The target is a SnoaL-like domain-containing protein.

Target sequence: MTTQTQTMTTKEVADKLVGLCREGKFKEATESLYSDEIVSMEAGAPPGGSREAKGLKAVKEKGEWWEANHEVHSATVEGPLVAGSHFACTFKLDVTFKPQNRRFVMEEVAVYKVVDGKVVYEEFFYNM

Starting nanobody, numbered sequentially: EVQLVESGGGLVQAGGSLRLSCVASGIDLFYGWVAWYRQPPGNERDWVATIAISNTFYADSVKGRFTVSRDNAKNTLYLQMNSLEPEDTATYYCWDLYLDIWGQGTLVTVSS

Predicted starting complex, target first:
């Protein structure tokens, strides 16, 4: 007996997220796959602040700043590696930070939690 | 060229208010991480407040008295300073986290 669900599995979410990111469609991934209650955790914090950003509005604003200030020359996404309600991938992006005209390679591990077909938690690991 | 320019400093009596501005060129401040620091005469720079995208944070010594805000149309961040005390006397700087750049500063003098 096959149960038809309206909710994507963790693997289905992971495959969609990685696929969109490989195409450079980071905004679409956020808009289609993230919960309104998303919690995003960066490797570092601003002065007086925390590594945490709460809510889809905050995460989208962070992403919009990033996209406005970087030119992406290439993107490699490895994974996903899926276990239970979590998945991980790596990002390796060759970018130029436009305000300083500085080209570099960004490299990070990302870990996500999926609940009810939406990403509810993301955490990024990179060298500061 | 990316620059941050502070303005709005001056002489004010204790209990008064000032609004400082940080105007950016060459970068969009709307999504940026910008902090206000201050350097009292003869002392080190102290953190005052941070605006990080949609979140704000304040040093304990200014909570409830100072507010950061922004005006996207003018690419300007503001520091509204109320209930000023003589201990708030300092040169105030804005600092962009990702660019690691500072403005030239604006002097605030609070007289008793």
């Amino acid at each position: 007996m096959t149960t038809q669900t309206q909710t994507m599995t963790t693997k289905e979410v992971a495959d969609k997220l990685v696929g969109l990111c490989r195409e450079g469609k980071f905004k679409e991934a956020t808009e289609s796959l993230y919960s309104d209650e998303i919690v995003s955790m960066e490797a570092g914090a601003p002065p007086g602040g925390s590594r945490e950003a709460k809510g889809l509005k905050a995460v989208k604003e962070k992403g919009e700043w990033w996209e406005a200030n970087h030119e992406v020359h290439s993107a490699t996404v490895e994974g996903p590696l899926v276990a239970g309600s979590h998945f991980a991938c790596t990002f390796k992006l060759d970018v130029t930070f436009k305000p300083q005209n500085r080209r570099f390679v960004m490299e990070e591990v990302a870990v996500y939690k999926v609940v009810d077909g939406k990403v509810v938690y993301e955490e990024f690991f990179y060298n500061m | 060229e990316v620059q941050l320019v502070e303005s709005g400093g001056g002489l004010v009596q204790a209990g008064g208010s000032l609004r400082l501005s940080c105007v950016a060129s060459g970068i969009d401040l709307f999504y940026g991480w910008v902090a206000w620091y201050r350097q009292p005469p003869g002392n080190e720079r102290d953190w005052v407040a941070t605006i990080a995208i949609s979140n704000t944070f304040y040093a304990d010594s200014v909570k409830g008295r100072f507010t950061v805000s922004r005006d996207n149309a003018k690419n300007t961040l503001y520091l509204q300073m109320n209930s000023l005390e003589p201990e708030d006397t300092a040169t105030y700087y804005c600092w962009d986290l990702y660019l690691d750049i500072w403005g030239q500063g604006t002097l605030v003098t609070v007289s008793s």

All structures and binding effects described here are computed predictions, not measurements.

## Mutant 1

What does L99V, in the nanobody's CDR3, do to the starting design? It makes binding more likely, by the model. The starting design cannot be placed reliably on the target, whereas Val99 now rests against target Phe97 and Gln100 and hydrogen-bonds to Gln100 through its backbone. The shorter side chain may let that backbone approach more closely. This mutant becomes the template for further edits.

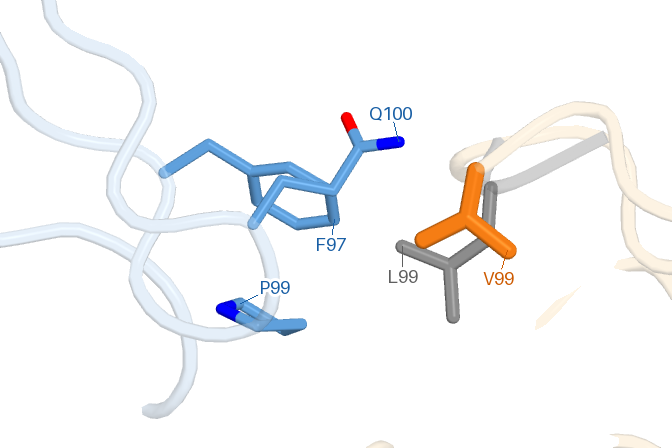
L99V near target Phe97, Pro99 and Gln100, with the old side chain gray, the new one orange and target residues blue. Each close-up shows one of several predicted models, with close polar atoms joined by dashes; the discussion ignores those that don't recur across predictions.

## Mutant 2

How does F57K in CDR2 compare with the template? The model finds it far less likely to bind. Binder Phe57 lies against target Gly48 and Gly49, and with lysine the complex has no dependable arrangement. Glycines leave the backbone exposed, which probably suits a flat ring better than a flexible, charged chain. The edit is dropped.

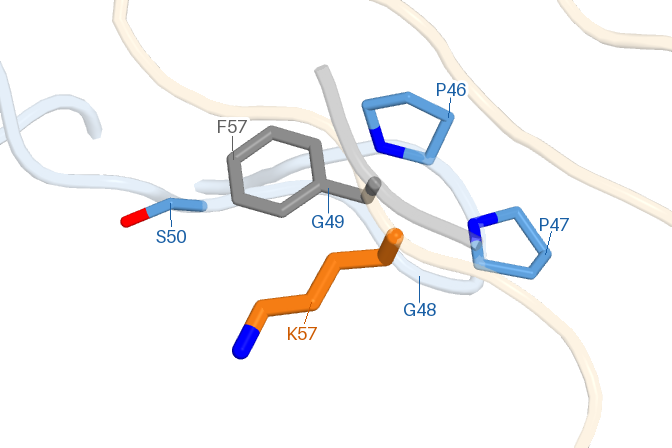
F57K beside the target loop from Pro46 to Ser50.

## Mutant 3

What happens when Y31N in CDR1 is paired with F57Y? The predicted chance of binding stays about the same. Binder Tyr31 touches target Glu61 and Trp65, while the smaller Asn31 keeps only Trp65. Tyr57 covers the target's two glycines as phenylalanine does, suggesting that the ring has room for a hydroxyl. The template is unchanged.

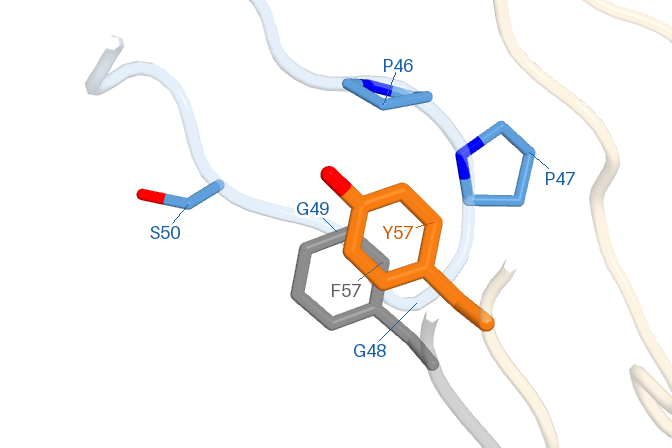
F57Y with target Gly48, Gly49 and their neighbors.

## Mutant 4

And if Y31T is combined with F57K? Binding is much less likely, according to the model. No reliable complex emerges to preserve binder Tyr31's contacts with target Glu61 and Trp65, or Phe57's with the glycines. Since F57K does this alone, the result says little about threonine. Neither edit is kept.

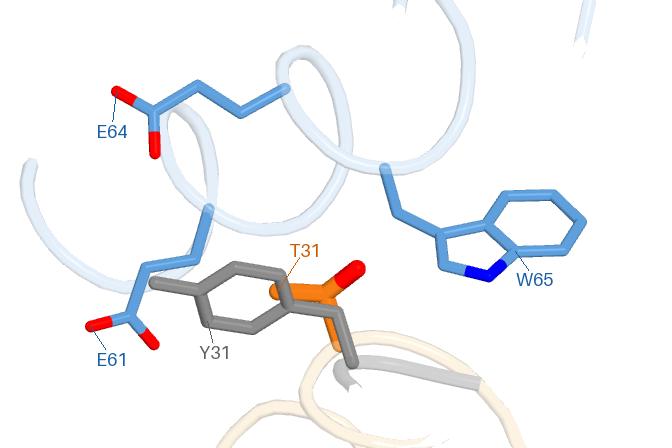
Y31T near target Glu61, Glu64 and Trp65.

## Mutant 5

What is the effect of D28Q in CDR1? This mutant is more likely to bind, by the model, and becomes the template. Binder residue 28 only grazes target Trp65 and Asn69 before and after, though binder Ile53 gains contact with target Glu61. Removing a negative charge near an acidic helix may help, but the contacts at the edited position do not explain the gain.

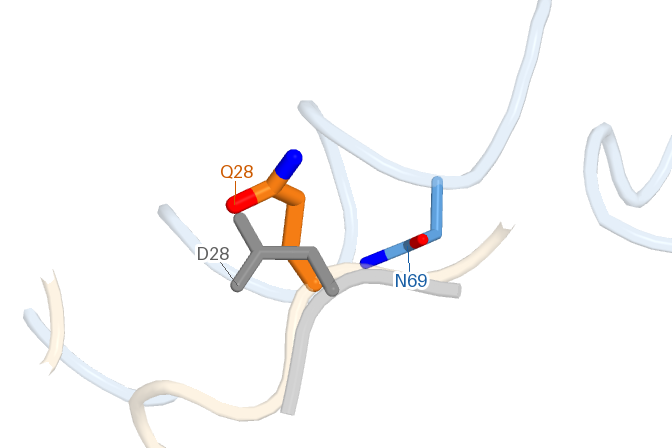
D28Q near target Asn69.

## Mutant 6

How do F30L and Y31R in CDR1 fare with W95R in CDR3? The model rates the mutant far less likely to bind. In the template, Phe30 brushes target Trp65, Tyr31 meets target Glu61, Glu64 and Trp65, and Trp95 sits against target Pro47. With all three rings gone, the binder's position is uncertain. Arginine seems a poor substitute for tryptophan against proline, though no edit is isolated. All are discarded.

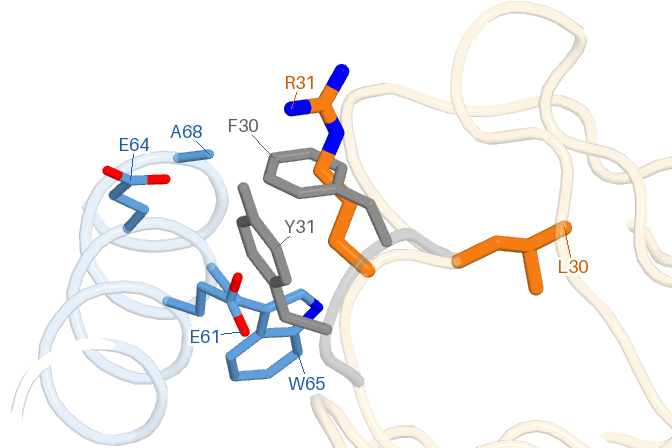
Y31R and F30L laid onto the earlier design's pose, with target Glu61, Glu64, Trp65 and Ala68.

## Mutant 7

What comes of Y31W, S54P and V99A, one in each CDR? The modelled likelihood of binding hardly moves. Binder Trp31 keeps target Glu61 and Trp65 but trades Glu64 for Lys62. Pro54 meets target Ala58, where serine skims Glu61. Ala99 retains target Phe97 and the backbone hydrogen bond to Gln100, with less packing.

Elsewhere, binder Thr50 gains target Pro46 and binder Tyr98 hydrogen-bonds to target His70, while binder Ile53 loses target Glu61 and Lys62. Gains and losses may cancel, and the template stands.

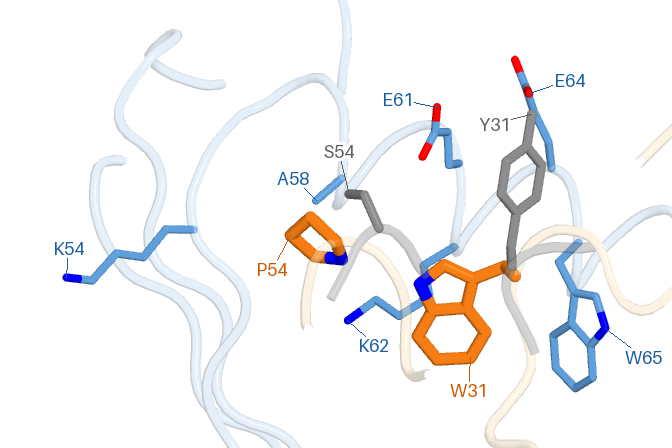
Y31W and S54P with target residues including Ala58, Glu61, Lys62 and Trp65.

## Mutant 8

Does L97W in CDR3 change the prediction? The mutant is about as likely to bind as the template. Binder Leu97 has no consistent partner, and the larger tryptophan reaches target Met128. That added hydrophobic contact brings no clear benefit, so the template stays.

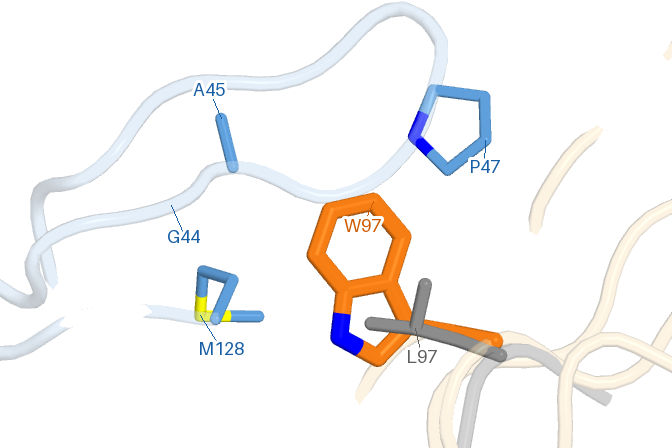
L97W with target Gly44, Ala45, Pro47 and Met128.

## Mutant 9

What do I53L and F57Y do together in CDR2? By the model, they make the nanobody more likely to bind. Leu53 keeps target Lys62 but loses isoleucine's contact with Glu61, and Tyr57 lies over the same two glycines as before. These contacts do not account for the improvement, and neither edit is tested alone. Both enter the template.

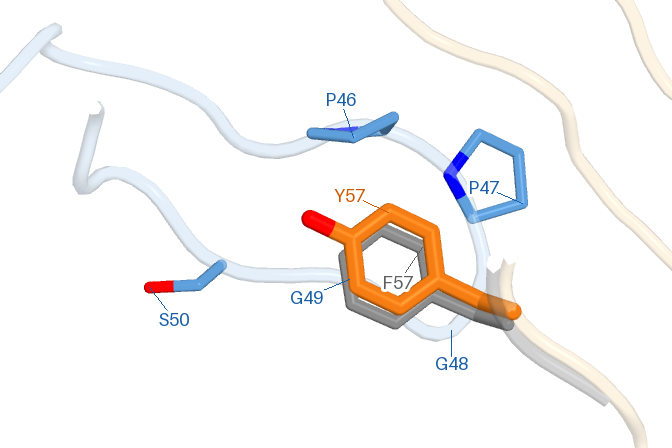
F57Y alongside target residues Pro46 to Ser50.

## Mutant 10

Where does Y57T take the template? Predicted binding becomes far less likely. Binder Tyr57 covers target Gly48 and Gly49, but with threonine the model cannot settle on a complex. Threonine is uncharged, so taken with F57K this points to loss of the ring as the problem. Tyr57 stays.

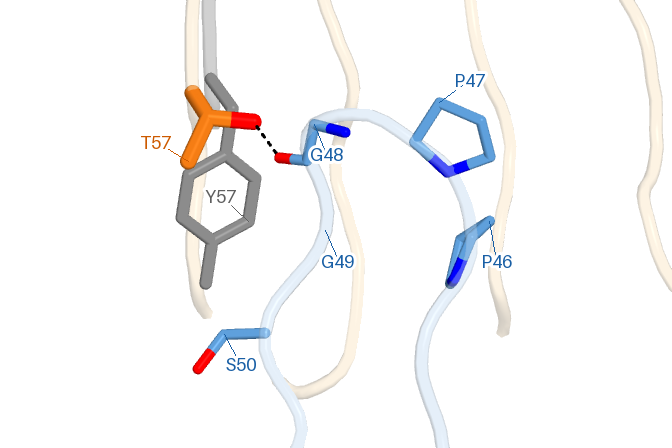
Y57T near target Gly48, Gly49 and the rest of their loop.

## Mutant 11

What follows from W33Y in CDR1 with L97W and Y98I in CDR3? The combination is more likely to bind, by the model, and is the new template. Binder Trp33 lies against target Gly44, Ala45 and Pro46, whereas Tyr33 meets target Trp65. Binder Trp97 takes over that loop, from Gly44 to Pro47, and Ile98 keeps tyrosine's contacts with target Trp65 and Phe97. Binder Leu53 also gains Trp65, and Ser54's backbone hydrogen-bonds to target Glu61.

Since L97W alone makes little difference, shrinking residue 33 may free room for the new tryptophan, though the edits are not separated here.

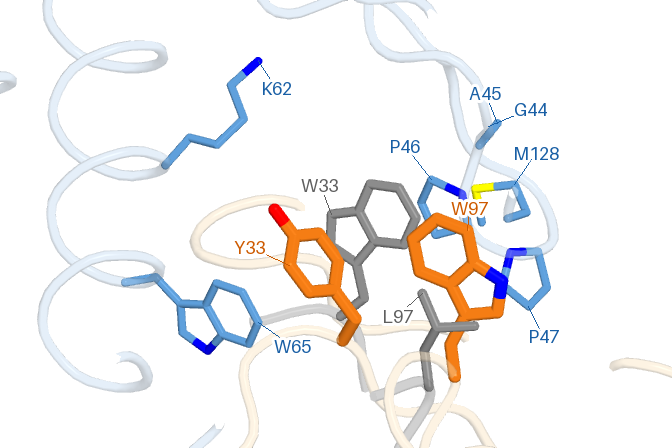
W33Y and L97W with target Gly44 to Pro47, Lys62, Trp65 and Met128.

## Mutant 12

How does the template respond to F30K, G32V and V34I in CDR1? The model judges the mutant more likely to bind. Lys30 loses phenylalanine's faint contacts with target Trp65 and Asn69, residue 32 still just grazes Trp65, and residue 34 has no regular partner either way. Their neighbor Tyr31, however, gains contact with target Glu64 and Trp65, including a backbone hydrogen bond to Trp65. The edits may act indirectly by reshaping CDR1, and all three are carried forward.

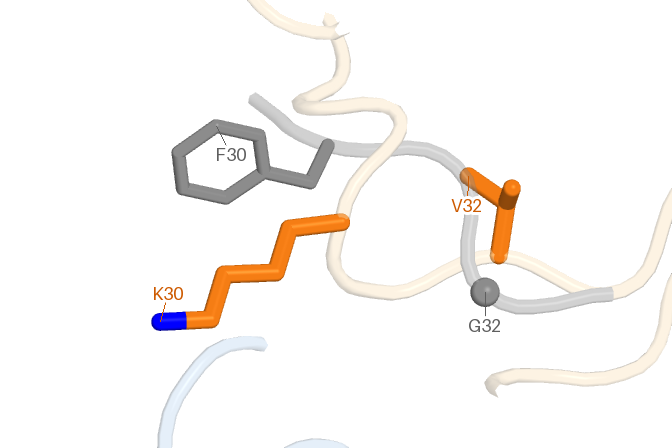
F30K and G32V, with the old binder laid onto the new pose and no target residue close enough to draw.

## Mutant 13

What about Q28N in CDR1 with N55S in CDR2? Binding is about equally likely in the prediction. Neither binder position holds a lasting contact with the target before or after, which may be why these modest polar swaps matter little. The template is retained.

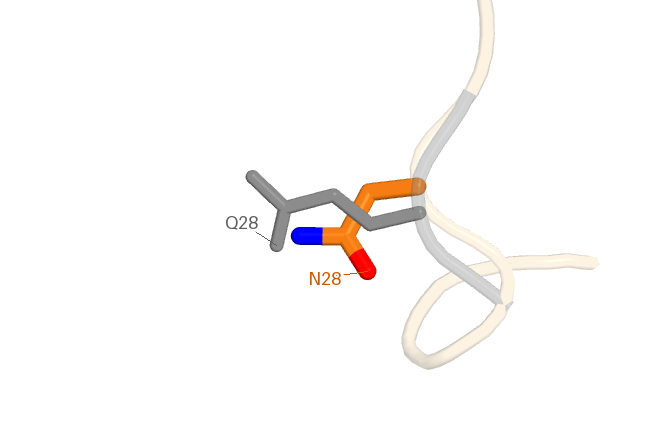
Q28N, with no target residue near enough to show.

## Mutant 14

What is the result of Y33F, Y57F and V99E? This mutant is much less likely to bind, by the model. Binder Phe33 keeps target Trp65 but loses Pro46, and Phe57 still covers the glycines. Glu99 still touches target Phe97 and hydrogen-bonds to Gln100. Binder Val2 and Ile27 lose target Pro99, and Tyr31 loses target Glu64.

Phe57 is tolerated in earlier templates, so the charge beside target Phe97 or the missing hydroxyl at binder position 33 is the likelier cause. None of the edits is kept.

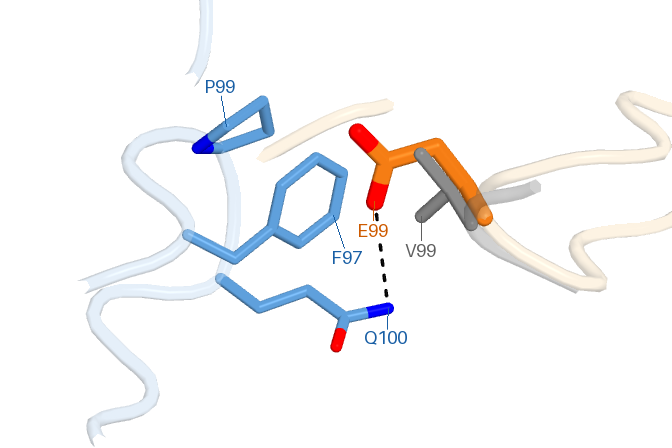
V99E with target Phe97, Pro99 and Gln100.

## Mutant 15

How does A35K, at the end of CDR1, fare? The modelled chance of binding falls sharply. Binder Ala35 touches target Pro47, and with lysine no trustworthy placement remains. Binder Trp47, Trp95 and Trp97 also surround that proline, probably leaving little room for a long, charged side chain. Alanine stays.

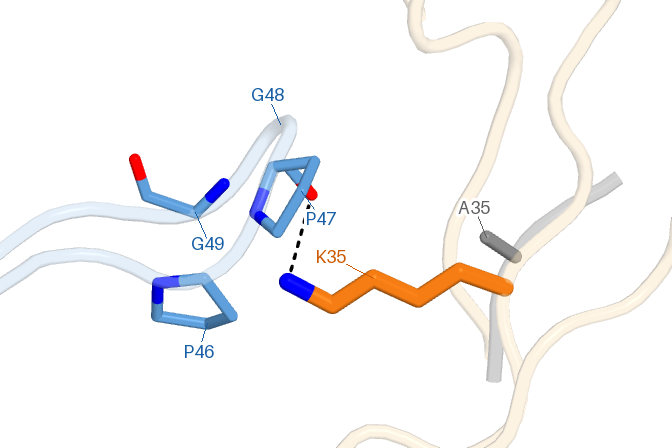
A35K near target Pro46, Pro47, Gly48 and Gly49.

## Mutant 16

What do Y31D, V32A and Y33D do in CDR1? They leave the nanobody far less likely to bind, by the model. Binder Tyr31 spans target Glu64, Trp65 and Ala68, while Asp31 lies instead by target Pro99 and Gln100. Ala32 loses a light touch on Trp65, and Asp33 keeps only target Pro46. Binder Val2 and Ile27 lose Pro99, and Ala52 loses Pro46. The aspartates offer little surface to Trp65 and may be repelled by the helix's glutamates. The template is unchanged.

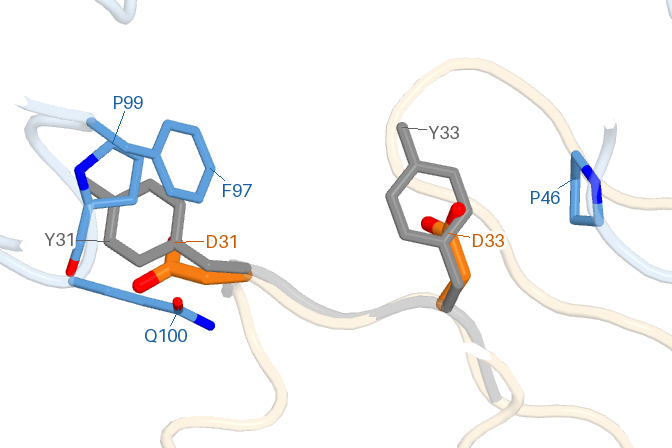
Y31D and Y33D, with the old binder laid onto the new pose, near target Pro46, Phe97, Pro99 and Gln100.

## Mutant 17

How do L53M, Y57E and V99P compare with the template? The model makes binding far less likely. It finds no convincing complex to retain binder Leu53 against target Glu61, Lys62 and Trp65, Tyr57 against the glycines, or Val99 against target Phe97 and Gln100. Losing the ring at position 57 could suffice, as earlier mutants suggest, and proline also lacks a backbone NH for hydrogen bonding. The edits are dropped.

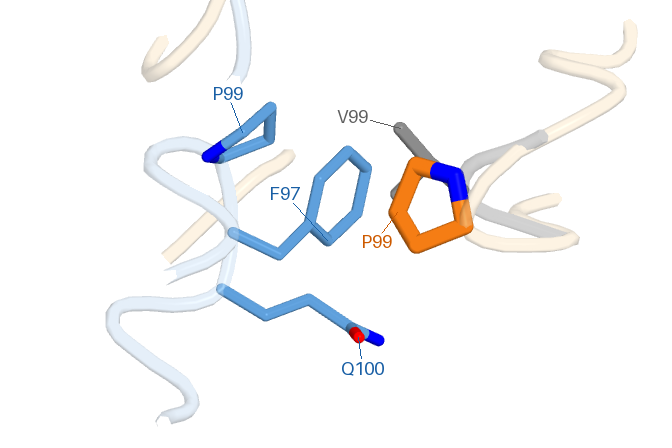
V99P beside target Phe97, Pro99 and Gln100.

## Mutant 18

What does V32A do alone? The predicted likelihood of binding is essentially unchanged. Both side chains only skim target Trp65. Binder Tyr31 gains a backbone hydrogen bond to target Asn69, while binder Ala35 and Ala52 lose target Pro47 and Pro46, respectively. This suggests that the aspartates drive the decline in mutant 16. Val32 remains in the template.

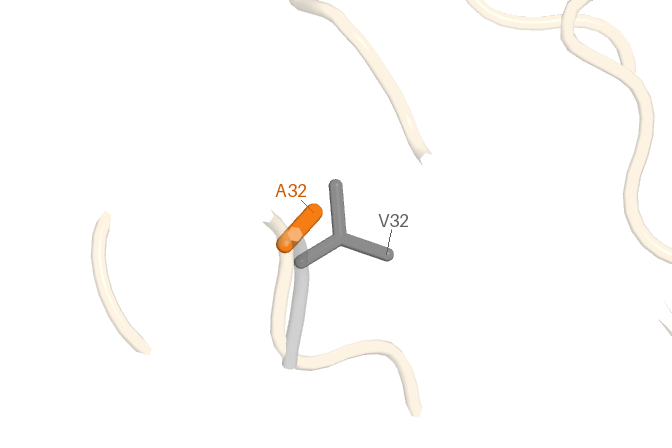
V32A, with no target residue within drawing range.

## Mutant 19

What happens with Y31R and Y33M in CDR1 plus L53Y in CDR2? The mutant is far less likely to bind, according to the model. Binder Arg31 keeps target Ala68 and the backbone hydrogen bond to Trp65, but loses packing with Glu64 and Trp65. Met33 keeps Trp65 but loses target Pro46, and Tyr53 has the same partners as leucine.

Binder Trp47 gains a hydrogen bond to target Pro47's backbone, while binder Val2 loses target Pro99 and Trp97 loses target Ala45. Removing two rings around Trp65 may be the main cost, though no edit is isolated. The template stands.

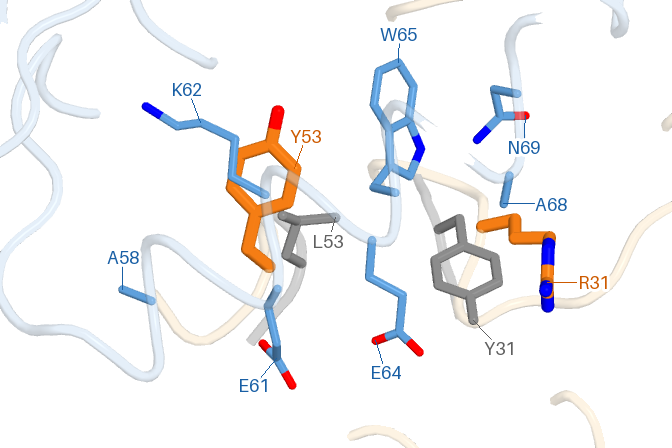
Y31R and L53Y along the target helix, including Glu61, Lys62, Glu64, Trp65 and Ala68.

## What the predictions favor

The best design overall is mutant 12, carrying D28Q, F30K, G32V, W33Y, V34I, I53L, F57Y, L97W, Y98I and L99V. By the model, it is far more likely to bind than the start, and its interface is confidently predicted.

Final sequence: EVQLVESGGGLVQAGGSLRLSCVASGIQLKYVYIAWYRQPPGNERDWVATIALSNTYYADSVKGRFTVSRDNAKNTLYLQMNSLEPEDTATYYCWDWIVDIWGQGTLVTVSS

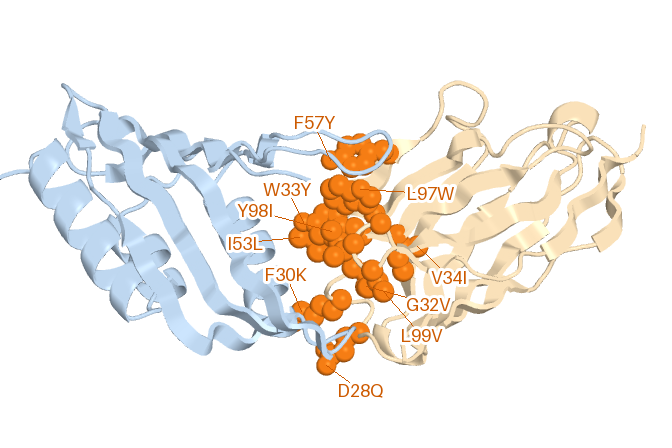
The whole final complex, with the target pale blue, the binder pale orange and side chains that differ from the start as orange spheres.

At the target's loop from Gly44 to Gly49, the predictions favor aromatic cover. Binder Trp47, Trp95 and Trp97 surround target Pro47 with the small Ala35, while Thr50 hydrogen-bonds to its backbone and Ala52 meets target Pro46. Binder position 57 needs a tyrosine or phenylalanine ring over the target's Gly48 and Gly49.

At the helix around target Trp65, they favor uncharged aromatic and aliphatic residues, here binder Tyr31, Tyr33, Leu53 and Ile98, with Ser54 hydrogen-bonding to target Glu61. Position 31 has some latitude, accepting asparagine or tryptophan in earlier combinations. At target Phe97, Pro99 and Gln100, they favor a small hydrophobic residue at binder position 99 whose backbone can bond to Gln100, with binder Val2 and Ile27 against Pro99.

The predictions argue against losing the ring at binder position 57 or putting lysine at 35. Charges at 31, 33, 95 or 99, and proline at 99, also look best avoided, although that evidence comes only from combined edits.